A nanobody against a DUF86 domain-containing protein

The target was a DUF86 domain-containing protein from Acetobacteraceae, or possibly one domain of it.

Target sequence: MGRRGTRERLEDIRAAAEDALAFAGELDEAAFAVLAETDRRTYRALKNALAEIGEAVKLLPPDLLGRHPGVDWRGWAGLRDLVSHQYFSLELPRLRPAVADELPFLLAAVRAELGDATHEA

The binder was a nanobody of 121 residues.

Starting sequence: QVQLVETGGGLVQPGGSLRLSCAASGFNINDRYMGWARQVPGKGLEWVSYIKTFFNIEYQDSVKGRFTISRDNAKSTVYLQMNSLKPEDTAVYYCATSEPDDDDDIEPDSWGQGTQVTVSS

The two are predicted to dock like this:
Amino acid sequence: MGRRGTRERLEDIRAAAEDALAFAGELDEAAFAVLAETDRRTYRALKNALAEIGEAVKLLPPDLLGRHPGVDWRGWAGLRDLVSHQYFSLELPRLRPAVADELPFLLAAVRAELGDATHEA
Amino acid sequence: QVQLVETGGGLVQPGGSLRLSCAASGFNINDRYMGWARQVPGKGLEWVSYIKTFFNIEYQDSVKGRFTISRDNAKSTVYLQMNSLKPEDTAVYYCATSEPDDDDDIEPDSWGQGTQVTVSS
Repeated sequence: MGRRGTRERLEDIRAAAEDALAFAGELDEAAFAVLAETDRRTYRALKNALAEIGEAVKLLPPDLLGRHPGVDWRGWAGLRDLVSHQYFSLELPRLRPAVADELPFLLAAVRAELGDATHEA
Repeated sequence: QVQLVETGGGLVQPGGSLRLSCAASGFNINDRYMGWARQVPGKGLEWVSYIKTFFNIEYQDSVKGRFTISRDNAKSTVYLQMNSLKPEDTAVYYCATSEPDDDDDIEPDSWGQGTQVTVSS
């Protein structure tokens, strides 16, 4: 019987965060705001990646979270509920800071916990 | 233990700009709601803006579009960029923090010393 552990959840977060950066990390504010209208495939992929991050973060142990005070863990944990809203496309502009500013902090923390951060941040 | 220190106040002409800073210590700013309130001469204390999470930011109607709250988690600092300042923005500005709660009510439990902003010709 398999049980998902902390390492496996960290790997899920890393993959989803790297996906979110690849999908939308270089979009400027204007392009990001209209993504749901101009590129529905990327919009749906981004939405799913953010939801996966939120779900997995909720399951991380508190001492892990405390080691990384630079990450807004409450914000990440809340993303699953936000992206579940029926009209989430109207909320998309509120998430540009997640992609532009917050993902690097999340990734740095996750990579450090996985033991693959051996370089400059 | 909890300390909040505001800087950046001063005298400015109408239409001018100021940036307030709030250095926080004794806690992780990601674990709390962080924000700004102001005491206008002859009136009571009123809230101005709060960050609850990276995607949940609120502004008083009278400052929307003119003021921008932000934070730098690595520096444990919250900012208030104030543009297009008006004489009615004259006040002592306080950094404030609150425990998160389920009803989304903002009841600050810790305050800084305040910084004076004066908008006058």

The site on the target comprised a loop from Pro69 to Asp72 and helical surface made of Arg74, Gly75, Trp76, Gly78, Leu79, Leu82, Arg94, Leu95, Ala98 and Glu102. Numbering runs sequentially along each chain and follows no antibody scheme.

All structures and binding effects described here were computed, and none was measured. Each candidate carried one new mutation in the nanobody and was compared with the working design, the best one up to that point.

1. F54N replaced a CDR2 phenylalanine that lay against the target's Asp72, Gly75, Trp76, Ala98 and Glu102 and hydrogen-bonded to Asp72 through its own backbone. The candidate was far less likely to bind, by the model. No reliable binding position emerged, probably because a small polar amide could not cover the surface that the ring had covered.

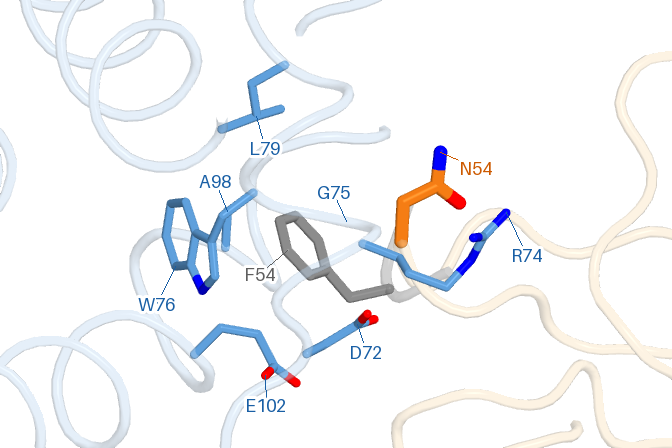
F54N overlaid on the earlier design's pose, with the old side chain gray, the new one orange and target residues, including Asp72, Gly75 and Trp76, blue. Dashes in these pictures mark polar contacts in a single prediction; the text goes by what most predictions agree on, which may be fewer bonds.

2. F54Y added a hydroxyl to that same ring beside the target's Trp76 and Ala98. This candidate underperformed badly in silico. Its placement on the target was uncertain. A buried hydroxyl needs both room and a hydrogen-bond partner, and this spot may have lacked one or both.

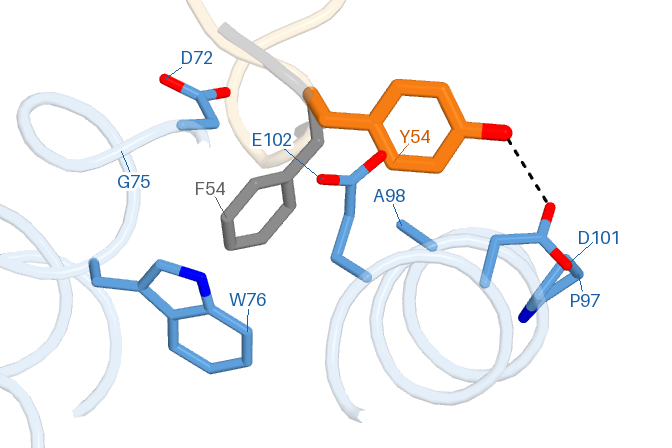
F54Y with target residues Asp72, Trp76, Ala98 and Glu102.

3. F55S changed the next CDR2 residue, which touched the target's Gly75, Gly78, Leu79, Leu82 and Leu95 and made a backbone hydrogen bond to Arg94. By the model, binding became much less likely. The complex had no dependable arrangement. Glycines leave a helix face open and leucines make it oily, so serine was presumably too small and polar for this patch.

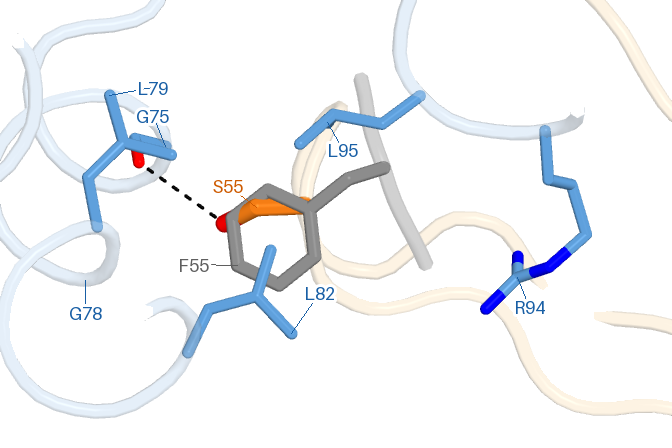
F55S with target residues Gly75, Gly78, Leu79, Leu82 and Leu95.

4. N30Y altered a CDR1 asparagine that hydrogen-bonded to the backbone of the target's Pro69 and rested on Asp72. The candidate outperformed the starting nanobody in silico and became the working design. Tyr30 lay along the target's Gly70, Val71 and Asp72, and its backbone hydrogen-bonded to Arg74. The binder's Tyr33 also gained contact with Arg74, while its Asn28 stopped packing against Pro69. Broader coverage of the loop seemed to outweigh the lost hydrogen bond.

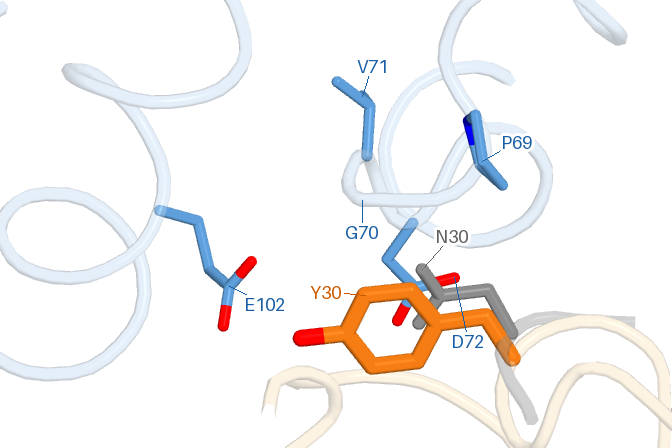
N30Y with target residues Pro69, Gly70, Val71 and Asp72.

5. F55V put a short, branched side chain in place of the ring, which now covered the target's Gly75, Gly78, Leu79 and Leu82. The result was less likely to bind, by the model. Val55 reached Gly75, Leu82 and Leu95 but missed Gly78 and Leu79. The binder's Phe54 picked up the target's Val99, and its Tyr33 lost Arg74. Valine apparently had suitable chemistry but too little surface.

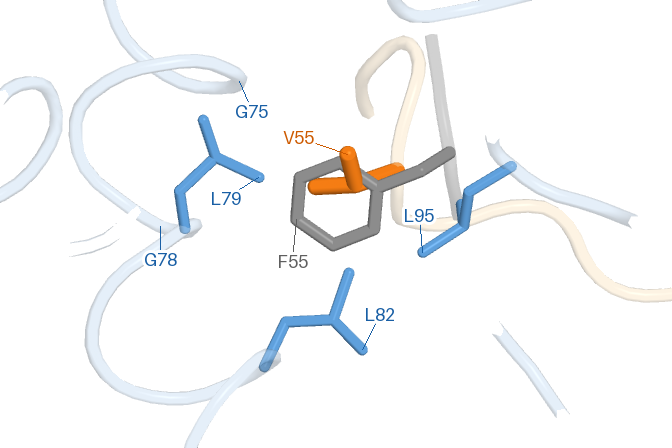
F55V with target residues Gly75, Gly78, Leu79, Leu82 and Leu95.

6. K52R swapped one positive residue for another in CDR2, where Lys52 made a backbone hydrogen bond to the target's Arg74. In silico, it underperformed by a wide margin. Arg52 only grazed Arg74, and the binder's Tyr33 lost that residue. New contacts from the binder's Asn28 to Pro69 and Tyr30 to Glu102 did not compensate. The bulkier tip may have disturbed the fit around the target's arginine.

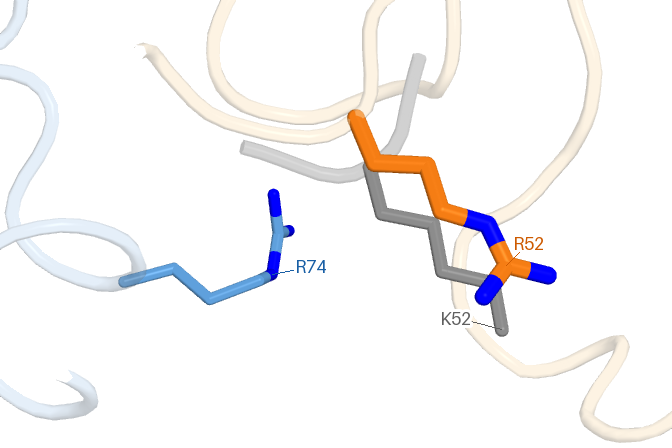
K52R with target residue Arg74.

7. D31W placed a large aromatic residue in CDR1, where Asp31 had only brushed the target's Arg74. The model rated this candidate far less likely to bind. Trp31 rested on the target's Pro69, so the contacts did not explain the decline. Removing a negative charge near Arg74 may have been costly, or the ring may have strained the CDR.

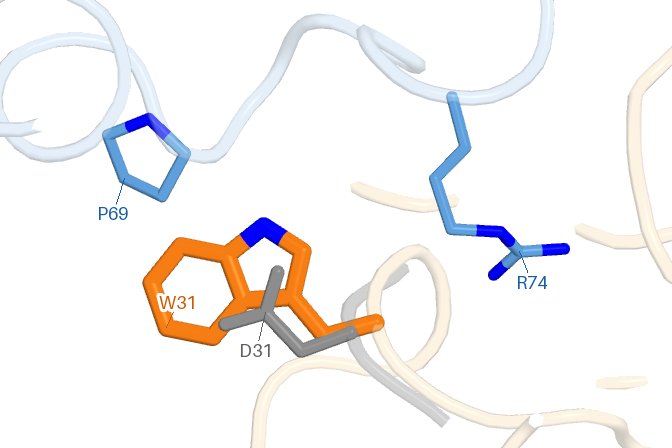
D31W with target residues Pro69 and Arg74.

8. Y30R exchanged the ring lying along the target's Gly70, Val71 and Asp72 for a long, positive side chain. It greatly underperformed the working design in silico. No convincing complex was predicted. Although arginine could in principle pair with Asp72, a flexible charged chain was probably a poor substitute for a flat ring against this loop.

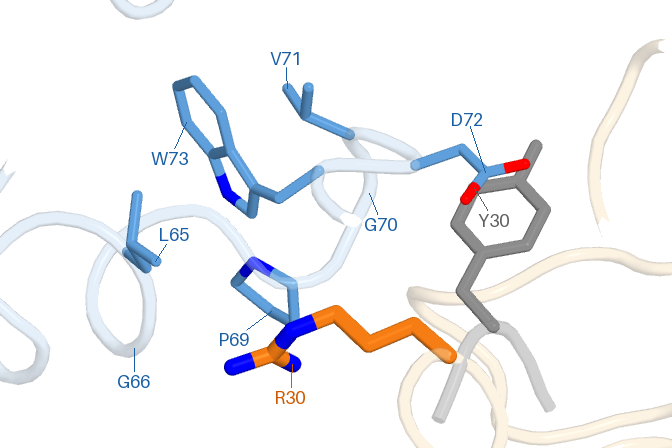
Y30R with target residues Pro69, Gly70, Val71 and Asp72.

9. F54Y was tested with Tyr30 present, while Phe54 still touched the target's Asp72, Gly75, Trp76, Ala98 and Glu102. Binding was far less likely, by the model. The nanobody again found no reliable position, suggesting that the improved CDR1 could not offset the cost of the hydroxyl.

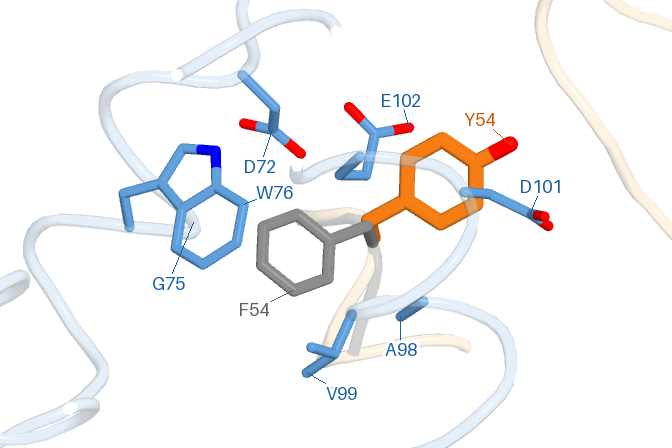
F54Y with target residues Asp72, Gly75, Trp76, Ala98 and Glu102.

10. F55G removed the side chain that covered the target's Gly75, Gly78, Leu79 and Leu82. The candidate underperformed severely in silico, and its docking was uncertain. Glycine offered the leucines no side chain and may also have loosened CDR2. Together with serine and valine, it suggested that this position needed nonpolar bulk.

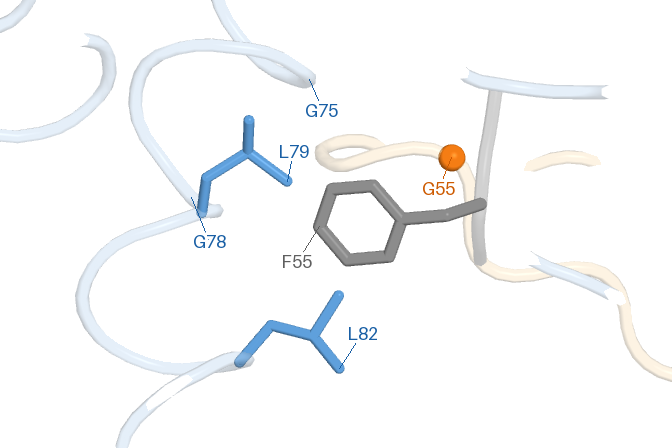
F55G overlaid on the earlier design's pose, with target residues Gly75, Gly78, Leu79 and Leu82.

11. F55W enlarged the ring over those same target residues, Gly75, Gly78, Leu79 and Leu82. This candidate was more likely to bind, by the model, and took over as the working design. Trp55 kept all four contacts, reached the target's Arg94 and Leu95, and restored the backbone hydrogen bond to Arg94. It also hydrogen-bonded to the backbone of Gly75. The indole probably suited the patch by combining a broad nonpolar face with an NH donor.

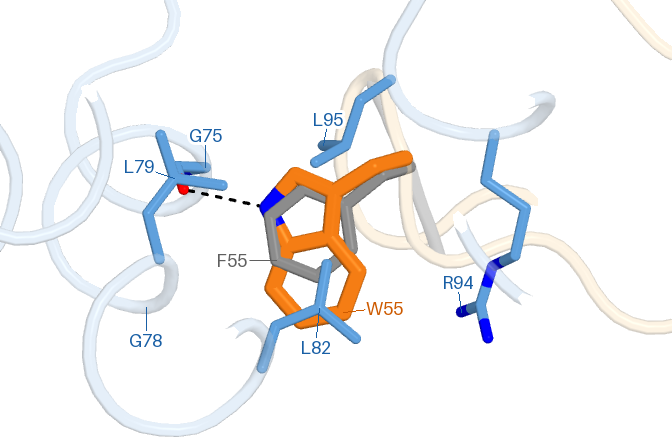
F55W with target residues Gly75, Leu79, Leu82, Arg94 and Leu95.

12. Y30D introduced a short acid where Tyr30 met the target's Gly70, Val71 and Asp72 and made its backbone hydrogen bond to Arg74. By the model, the candidate was much less likely to bind. It had no well-defined placement. Repulsion from Asp72 may have contributed, but since arginine had also fared poorly, losing the ring and adding a charge of either sign was the likelier explanation.

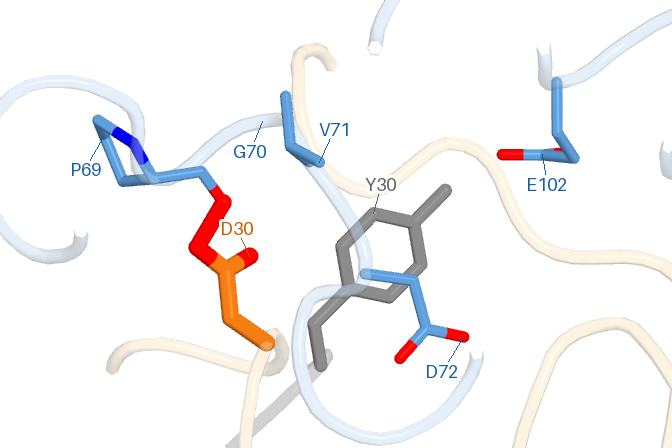
Y30D with target residues Gly70, Val71, Asp72 and Glu102.

13. F54Y was next combined with both Tyr30 and Trp55, with Phe54 still seated against the target's Asp72, Gly75, Trp76, Ala98 and Glu102. It underperformed heavily in silico. This time a complex was predicted, and Tyr54 kept all those contacts and the backbone hydrogen bond to Asp72. The contacts therefore did not account for the result, though a poorly accommodated hydroxyl remained plausible.

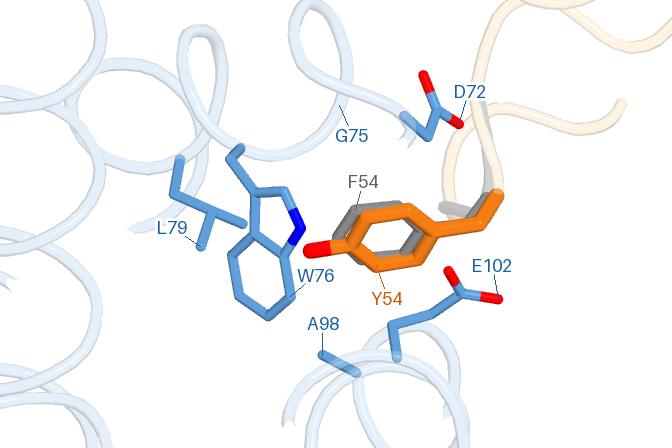
F54Y with target residues Asp72, Gly75, Trp76, Leu79 and Ala98.

14. F54L substituted an aliphatic side chain for the ring beside the target's Gly75, Trp76 and Ala98. The candidate was far less likely to bind, by the model. Leu54 retained the same partners, but the binder's Tyr33 and Thr53 lost Arg74, and its Trp55 stopped packing against Arg94. A new salt bridge from the binder's Glu58 to Arg94 did not make up the difference. Phenylalanine's flat shape may have helped seat the surrounding residues.

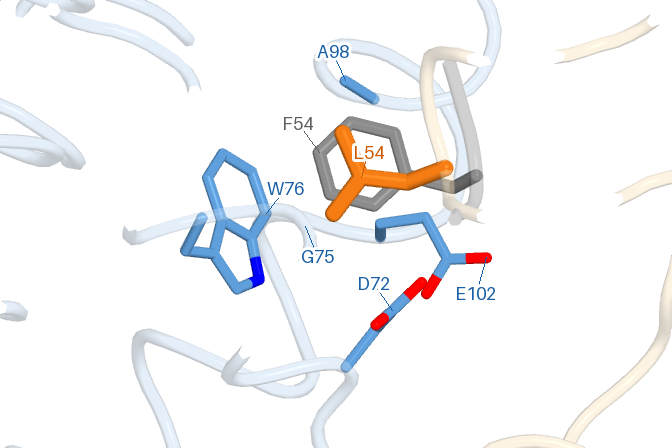
F54L with target residues Asp72, Gly75, Trp76, Ala98 and Glu102.

15. W55Y put a single ring where the indole spanned the target's Gly75, Gly78, Leu79, Leu82, Arg94 and Leu95. In silico, the candidate underperformed. Tyr55 kept the hydrogen bonds to Gly75 and Arg94 but no longer packed against Gly78 or Arg94. The binder's Thr53 lost Arg74, while its Phe54 gained Val99. With the hydrogen bonds preserved, tryptophan's advantage seemed to lie in its larger face.

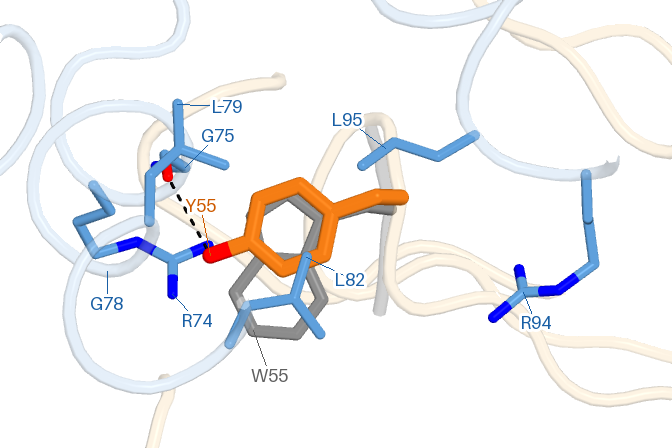
W55Y with target residues Gly75, Gly78, Leu79, Leu82 and Arg94.

16. I57F changed a CDR2 isoleucine that had no consistent contact with the target. The candidate outperformed the working design in silico and replaced it. Phe57 lay against the target's Arg94 and hydrogen-bonded to it through its own backbone, while the binder's Glu58 formed a salt bridge with the same arginine. Aromatic rings pack well against arginine, which probably helped extend the interface here.

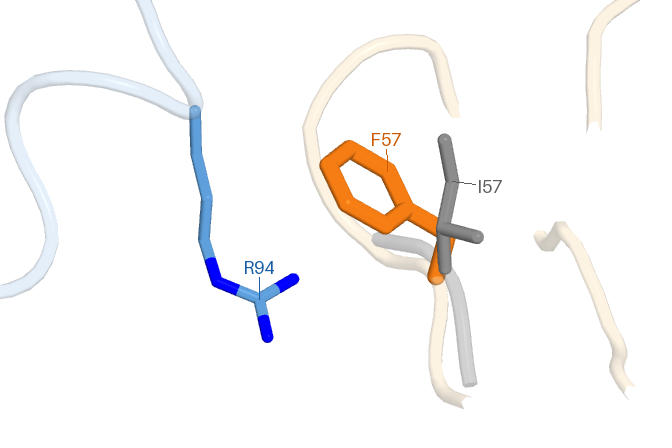
I57F with target residue Arg94.

17. K52Q removed the positive charge from the residue whose backbone hydrogen-bonded to the target's Arg74. By the model, binding was far less likely. Gln52 touched Arg74 without that bond, and the binder's Tyr30 and Tyr33 lost their own links to Arg74. Since arginine had kept the charge and also done poorly, lysine's particular shape together with its charge may have organized this region.

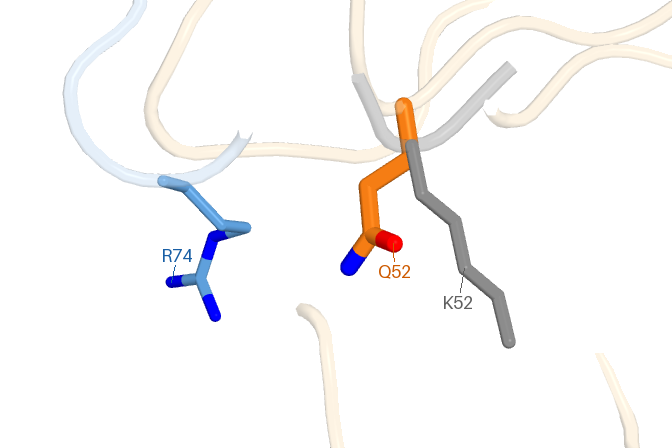
K52Q with target residue Arg74.

The best design overall was candidate 16, carrying N30Y+F55W+I57F. It far outperformed the starting nanobody in silico, and its interface was predicted with confidence.

Final sequence: QVQLVETGGGLVQPGGSLRLSCAASGFNIYDRYMGWARQVPGKGLEWVSYIKTFWNFEYQDSVKGRFTISRDNAKSTVYLQMNSLKPEDTAVYYCATSEPDDDDDIEPDSWGQGTQVTVSS

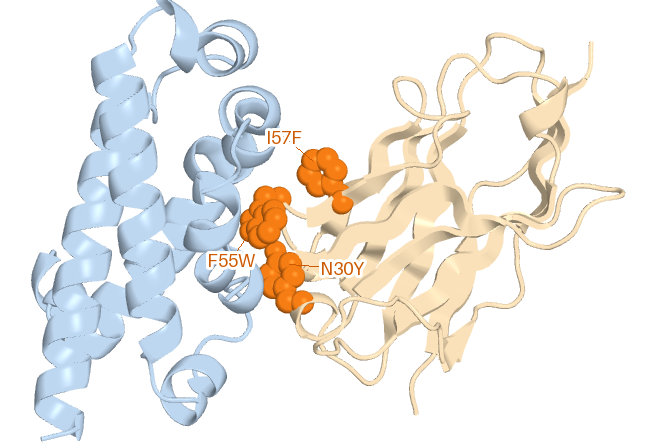
The whole final complex, with the target pale blue, the binder pale orange and the side chains that differ from the start as orange spheres.

The predictions favored an interface centered on aromatic residues in CDR2, each matched to its own part of the target. Binder position 54 called for phenylalanine against Gly75, Trp76 and Ala98. Position 55 did best with tryptophan, broad enough to span the glycine and leucine patch and able to hydrogen-bond to Gly75. Phenylalanine at 57 extended the interface to Arg94, alongside the salt bridge from the binder's Glu58. In CDR1, tyrosine at 30 was preferred along the target's loop.

The predictions also favored keeping the binder's Lys52 and Asp31 near the target's Arg74, which the binder's Tyr33, Thr53 and Pro100 also contacted. The binder's Asn28 and Asn73 hydrogen-bonded to the backbone of Pro69, and its Arg71 paired with Asp72, although these supporting contacts were not tested by mutation. The changes to avoid, by the model, were smaller side chains at 55, a charge at 30, tryptophan at 31, asparagine at 54, glutamine at 52, and even the seemingly conservative swaps F54Y, F54L and K52R.